# Mutations in a minibinder designed against SecA

The starting design was a 78-residue minibinder directed at the preprotein translocase subunit SecA from Peptostreptococcus.

Target sequence: MLFEKWRNLSENQENEEAEIKFWEEFLKAETSIYNTVLNNKTDLIAGKLVDLAKQYNTSAEFFMGFLDGVNESLESELDLEKIEEDTLISAKISWEKLYFNMVHVEAHWLYNLKGWDDILSEDFRKKTQREFNKSKIVVKEEKIGRNDACPCGSGKKYKKCCGK

Starting binder sequence: MRIELAIELRPDTVTVYIIEVSDDGRARVVGRLTRELPKSSLGRHALLFGLFQARREVEDTPDPDRAEELVARILRLQ

Folding the sequences together gives this model.
């Protein structure tokens, strides 16, 4: 199953260096796909998965990773576990959902892509960002910073006591 | 001295170790920050992007307190 292959690659790299290289390569490919989609205003991604992967100059597994990331921004979510290389994909992007989701995960390298300028109004984009900034809730369970006094009462900084 | 970030991915969590490496090559952990991975796949991708950029920034300007602040912001532990 192609989605299972994607998950296995993303979760089971041989070592930390291989894992970092894998994620750097995937994230570059994912960003490139979004950039192409936005520049061409491609609101319907359609065709066989293997052909789409070739069209976007990436592997079937990386294209599945892109679909995994964009799925909740589609008008109708795909059943990713049923997709194989010869599956006909019909993925209709909701631009407003996609922009909203990119802002809410703070993916500024995605929501600042120039292609957005011709898709969503400046007013809509500014409003979405302002509403996100207002909606940020400071977590009441505060982290203990490395330089904060240790909660054990020793008088030491956390980094030199319990946070060793 | 230099600062390194070691990123540990588990199925449901990510842990970032802040490691101080002295000029003689001795290493010690000077910070450890853990959070649950976002449920959304795009959120997980964005988190990892931020951490890999932070790793590069920390290596360029080694300061363990600034490294902790940067990682905490990326992990949204505030």
């Amino acid at each position: 199953m192609l989605f299972e292959k994607w998950r296995n690659l993303s979760e089971n790299q041989e070592n930390e260096e291989a894992e970092i290289k894998f994620w750097e390569e995937f994230l570059k490919a994912e960003t490139s796909i979004y950039n192409t989609v936005l520049n061409n205003k491609t609101d319907l991604i359609a065709g066989k998965l293997v052909d789409l992967a070739k069209q976007y100059n990436t592997s079937a597994e990386f294209f599945m990773g892109f679909l995994d990331g964009v799925n909740e921004s589609l008008e109708s979510e795909l059943d990713l576990e049923k997709i194989e290389e010869d599956t006909l994909i019909s993925a209709k992007i909701s631009w407003e959902k996609l922009y909203f989701n990119m802002v809410h995960v703070e993916a500024h390298w995605l929501y600042n892509l120039k292609g957005w300028d011709d898709i969503l109004s400046e007013d809509f984009r500014k409003k979405t960002q302002r509403e996100f900034n207002k909606s940020k809730i400071v977590v009441k369970e505060e982290k203990i910073g490395r330089n904060d006094a240790c909660p054990c009462g020793s008088g030491k900084k956390y980094k030199k006591c319990c946070g060793k | 001295m230099r600062i390194e970030l070691a990123i540990e991915l588990r199925p449901d969590t990510v842990t970032v170790y802040i490691i101080e490496v002295s000029d003689d090559g001795r290493a010690r952990v000077v910070g450890r920050l853990t959070r649950e991975l976002p449920k959304s796949s795009l959120g997980r991708h964005a988190l990892l992007f931020g951490l890999f950029q932070a790793r590069r920034e920390v290596e360029d300007t080694p300061d363990p307190d600034r490294a902790e602040e940067l990682v905490a912001r990326i992990l949204r532990l505030q």

The binder's first helix lay across a helical surface of the target. At one end, binder S41 hydrogen-bonded to target D68, while L42 and A46 met a patch around target V105. Farther along, binder H45, L48, F49 and F52 covered a largely nonpolar surface that included target W23, L27 and W109. The binder's first strand ran beside target E16 and E19, and binder R76 formed a salt bridge with target E106.

All structures and outcomes described here were computed, and none was confirmed by experiment. Each variant was made from, and compared with, the best design up to that point, called the baseline.

Variant 1. L9A + A72Q shortened a binder leucine that rested against target E19 and replaced an alanine with no steady target contact. Predicted binding was weaker. Neither new residue held a contact, the binder shifted, and its F52 left target L27. Removing the leucine's bulk may have loosened the strand, although the paired mutations could not be judged separately.

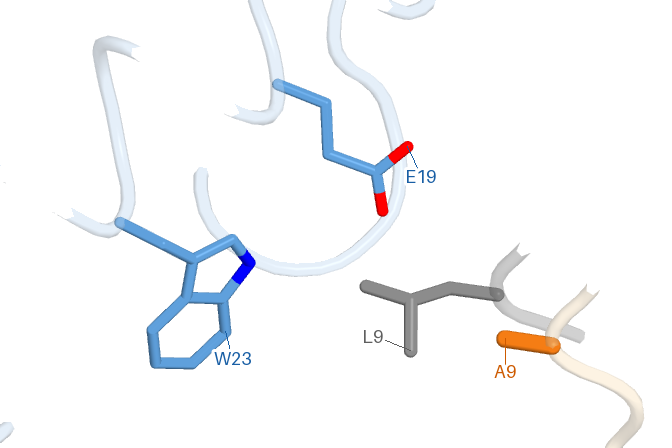
Binder mutation L9A near target E19 and W23, with the old side chain gray, the new one orange and target residues blue, as in the other close-ups. In every panel, a dashed line is a polar contact in that particular model; a bond that most other predictions lack is treated as absent in the text.

Variant 2. I7S + L9R altered binder I7, whose backbone hydrogen-bonded to target E16, along with the leucine beside target E19. This pair also weakened predicted binding. R9 made a salt bridge with E19 and a hydrogen bond to the backbone of target S10, but S7 only grazed E16. The new polar contacts apparently did not repay the loss of the backbone bond and the nonpolar side chains.

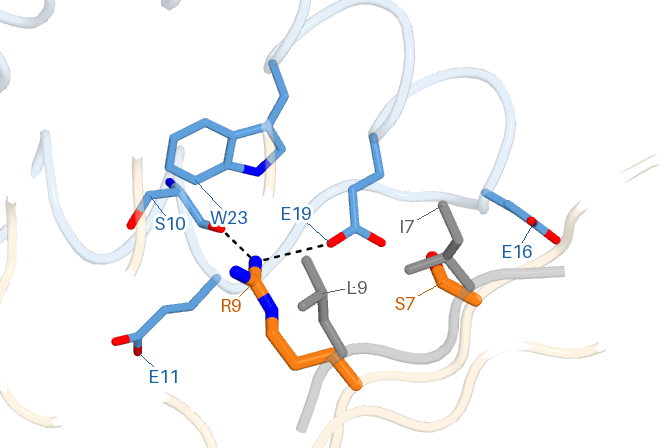
Binder mutations L9R and I7S with target S10, E11, E16, E19 and W23.

Variant 3. F49H replaced a binder phenylalanine that lay against target L27 and W109. Predicted binding was stronger, and the variant became the baseline. H49 kept the contact with W109 but not with L27; elsewhere, binder L42 reached target G69 and binder F52 lost L27. A smaller, more polar ring may have fitted better beside the tryptophan, though the contacts alone did not explain the gain.

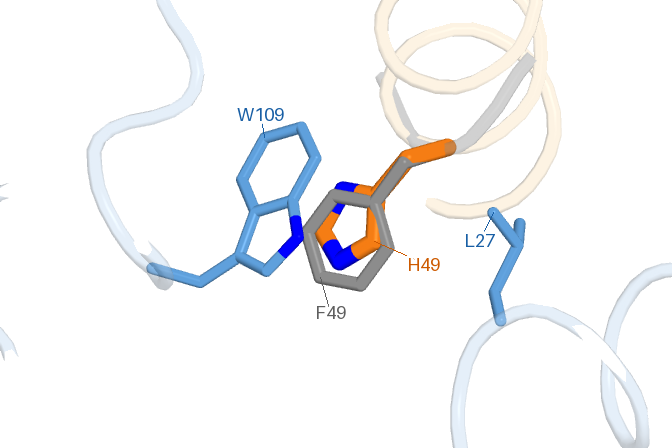
Binder mutation F49H with target L27 and W109.

Variant 4. R55K + E68T changed binder R55, which leaned on target I20, and binder E68, which formed a salt bridge with target R146. Predicted binding stayed about the same, so the baseline was retained. K55 still met I20 and added a salt bridge with target E16, whereas T68 had no lasting contact. Either the gain offset the loss or these peripheral charge pairs contributed little.

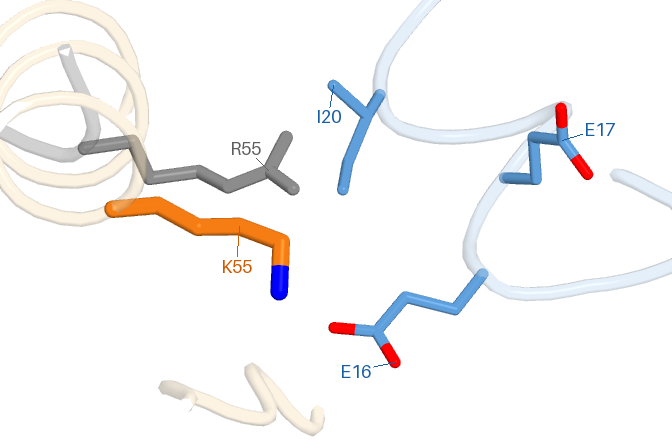
Binder mutation R55K with target E16, E17 and I20.

Variant 5. In L9V + L42M, the binder's first leucine had only lightly touched target S10, E19 and W23, while the second nestled among target G69, N101, M102 and V105. The result was weaker predicted binding. M42 kept the same neighbors, V9 merely brushed E19, and binder I7 lost its backbone bond to target E16. A shorter side chain may have unsettled the strand, but a cost from the more flexible methionine was also possible.

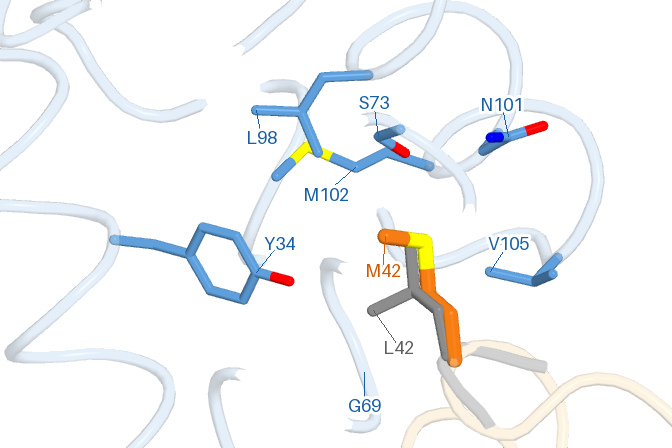
Binder mutation L42M with target Y34, G69, N101, M102, V105 and nearby residues.

Variant 6. H45R replaced a binder histidine that touched target W23, F26 and L27 and hydrogen-bonded to target E30. Predicted binding weakened. The arginine formed salt bridges with target E30 and D68 and bonded to the backbone of target G65, but it lost W23 and the binder moved. The site seemed to prefer a compact ring, able to pack and hydrogen-bond at once, over a long charged chain.

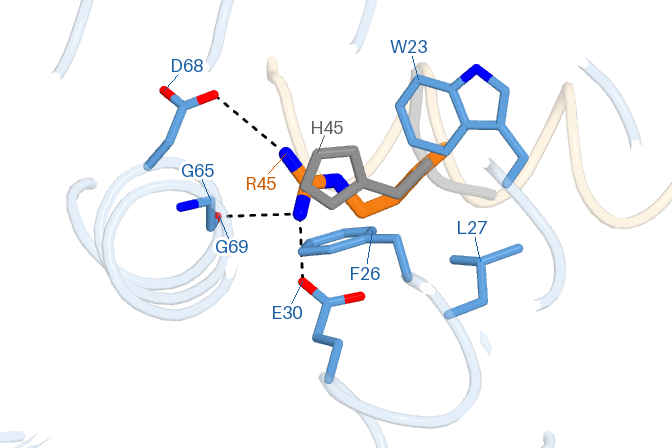
Binder mutation H45R with target W23, F26, L27, E30, G65, D68 and G69.

Variant 7. L77R + Q78H altered the binder's tail, where L77 had no steady partner and Q78 only skimmed target K140. Predicted binding was essentially unchanged. R77 formed a salt bridge with target E106, and H78 lay against target V105 and bonded to its backbone. Contacts made by a chain end may have been worth little, since holding a mobile segment in place costs entropy.

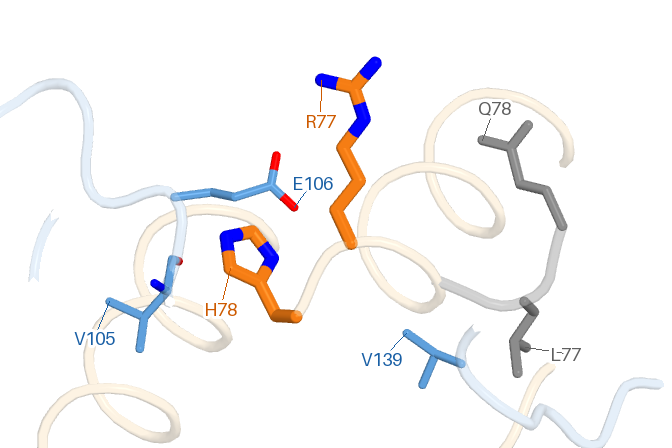
Binder mutations Q78H and L77R with target V105, E106 and V139, the old binder overlaid on the new pose.

Variant 8. R56Y + L77Y replaced binder R56, which had a salt bridge with target E24, and the unengaged L77. There was no clear change in predicted binding. Y56 hydrogen-bonded to E24, and Y77 found no regular partner. A neutral hydrogen-bond donor evidently could stand in for the charge at this edge of the site.

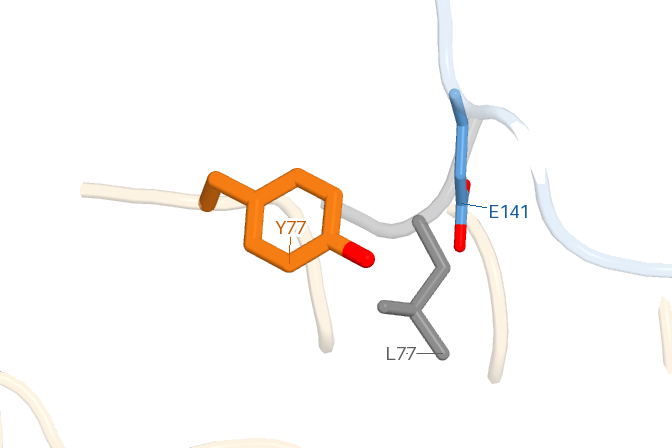
Binder mutation L77Y near target E141, the old binder overlaid on the new pose.

Variant 9. L9V + A46V shortened the binder leucine at the fringe of target S10, E19 and W23 and enlarged the alanine that sat against target V105 and W109. Predicted binding was far weaker. V9 had no stable contact, V46 retained only W109, and the binder shifted. Some contacts formed farther along the helix, but binder I7 lost its bond to target E16, L42 left target N101, and H45 no longer lay against target E30. L9V had cost less in variant 5, with a different partner, which suggested that the branched valine crowded position 46.

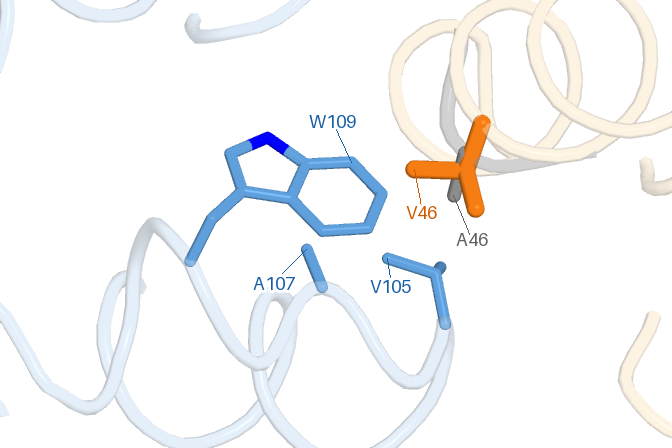
Binder mutation A46V with target V105, A107 and W109.

Variant 10. H49G removed the binder ring that rested on target W109. Predicted binding fell below the baseline. G49 scarcely reached target W23 and L27, and the binder settled into a new position, losing the I7 bond to target E16 and the A46 contact with target V105. Smaller was therefore not always better here: a ring probably supported the helix against W109, and glycine also tends to destabilize helices.

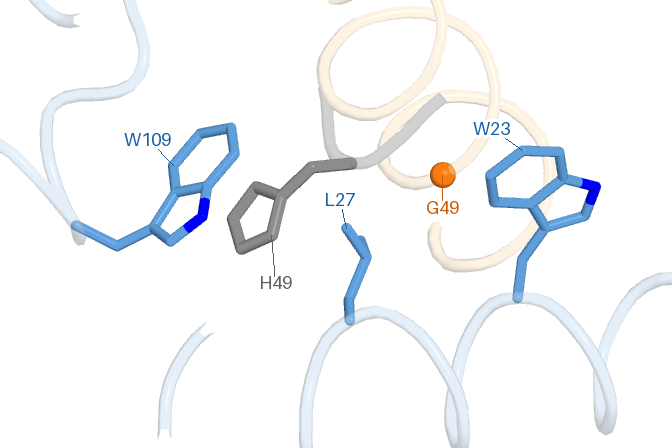
Binder mutation H49G with target W23, L27 and W109.

Variant 11. Q78N shortened the binder's terminal residue, which had only a glancing contact with target K140. Predicted binding remained much as before. N78 made no persistent contact, consistent with a tail position that contributed little.

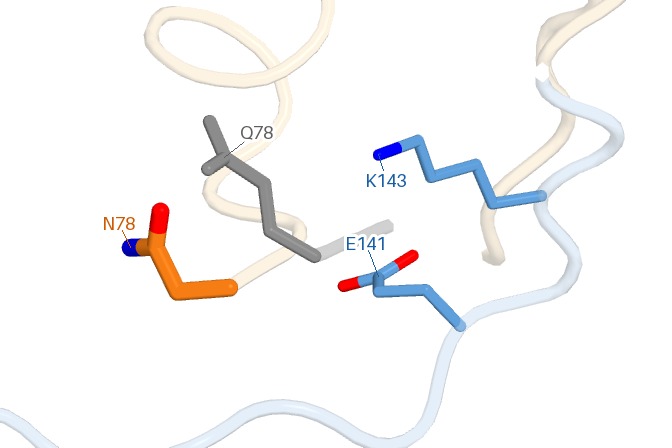
Binder mutation Q78N near target E141 and K143.

Variant 12. S40K + S41H enlarged neighboring binder serines, the first just touching target E72 and V105 and the second hydrogen-bonded to target D68. Together they gave weaker predicted binding. K40 lay along E72 and V105 and bonded to target N101, while H41 kept the bond to D68. These contacts did not account for the decline, though serines may have suited the start of the helix better than bulky residues.

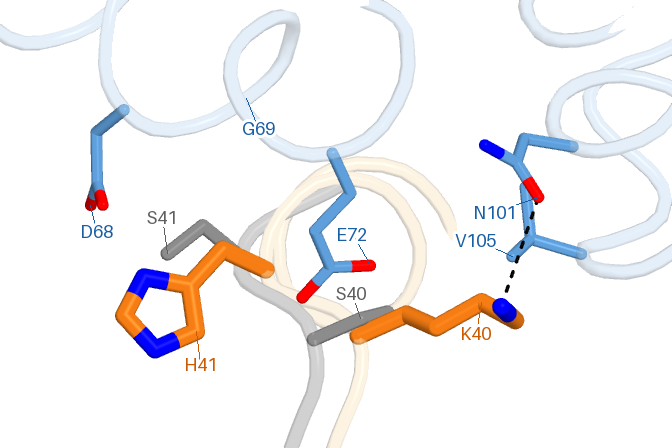
Binder mutations S41H and S40K with target D68, G69, E72, N101 and V105.

Variant 13. H45R + A46S changed the binder histidine that bridged target W23 and E30, and the alanine against target V105 and W109. Predicted binding was again weaker. As in variant 6, R45 gained salt bridges with target E30 and D68 but lost W23, and the binder moved. S46 kept the alanine's neighbors and bonded to the V105 backbone. The arginine could explain the decline by itself, and the serine did not rescue it.

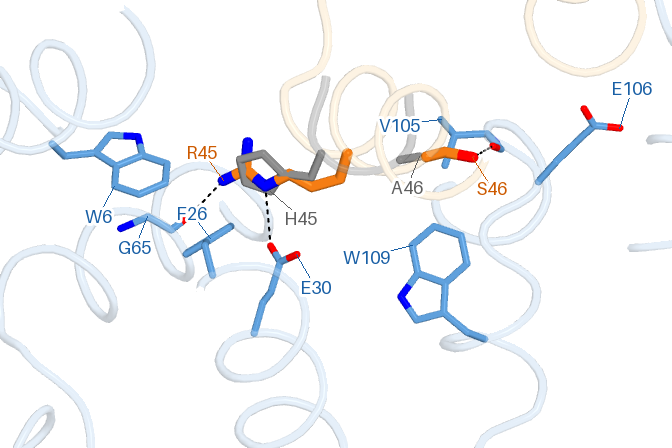
Binder mutations H45R and A46S with target F26, E30, G65, V105, W109 and nearby residues.

Variant 14. S41N + L77I replaced the binder serine bonded to target D68 and the tail leucine that lacked a partner. Weaker predicted binding followed. N41 bonded to both the side chain and the backbone of D68, while I77 stayed unengaged. Since position 77 had tolerated other changes, the asparagine was the likelier cause, perhaps through its extra bulk.

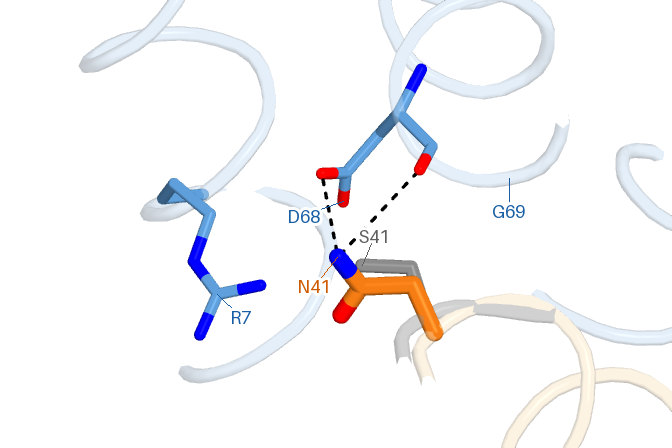
Binder mutation S41N with target R7, D68 and G69.

Variant 15. A6S + G43A slightly enlarged binder residues that came just within reach of target E16 and V105, respectively. Predicted binding strengthened, and this variant became the baseline, with F49H retained. S6 hydrogen-bonded to E16, A43 rested against V105, and binder S40 gained a bond to target E72. Each addition matched its neighbor, a hydroxyl for a carboxylate and a methyl for a nonpolar surface, and alanine may also have steadied the helix. Their separate contributions were unknown.

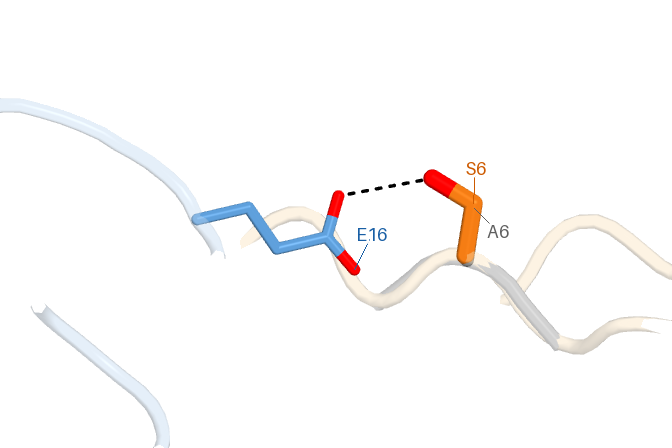
Binder mutation A6S with target E16.

Variant 16. L48I + F52L changed binder L48, which touched target W23, and binder F52, which covered target I20 and W23. The pair produced stronger predicted binding and was kept. Both residues preserved those contacts, and L52 also reached target E24. Binder H49 now met target L27 in place of H45, and binder R76 bonded to the backbone of target H104. The reshaped nonpolar face probably seated the helix more closely, although neither mutation was tried alone.

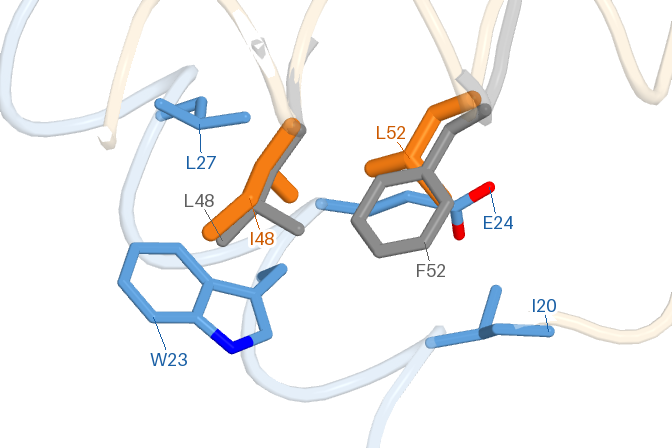
Binder mutations F52L and L48I with target I20, W23, E24 and L27.

The best design was variant 16, which carried A6S + G43A + L48I + F49H + F52L. Its interface was modelled with confidence, and its predicted binding was far stronger than that of the starting design.

Final binder sequence: MRIELSIELRPDTVTVYIIEVSDDGRARVVGRLTRELPKSSLARHALIHGLLQARREVEDTPDPDRAEELVARILRLQ

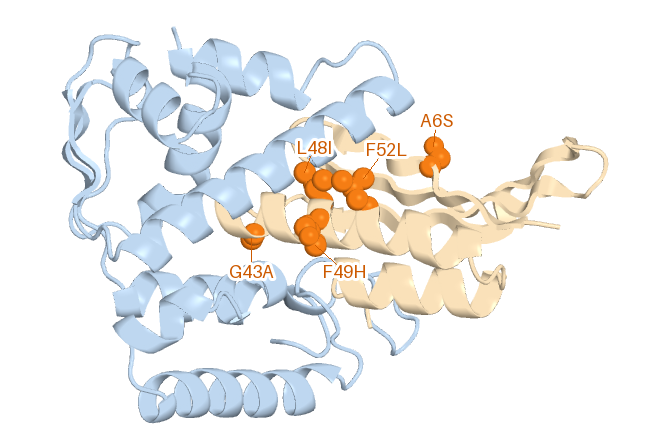
The final complex, with the target pale blue, the binder pale orange and side chains that differ from the start shown as orange spheres.

For this target, the predictions favored a closely fitted helix with side chains of modest size. Binder L42, A43 and A46 covered the patch around target V105, while the aliphatic I48 and L52 met target W23, with L52 also reaching I20. Histidine suited binder position 45, between target W23 and E30, and position 49, against target L27 and W109. Around this core, the favored design used serines at binder positions 6, 40 and 41 to bond with target E16, E72 and D68, and kept I7 and L9 along the strand.

The predictions argued against arginine at binder position 45 and glycine at 49. Less certainly, because the mutations came in pairs, they disfavored valine at 46, larger residues at 41 and replacement of L9. Extra salt bridges at the rim or tail brought no predicted gain, so shape and fit appeared to matter more than added charge.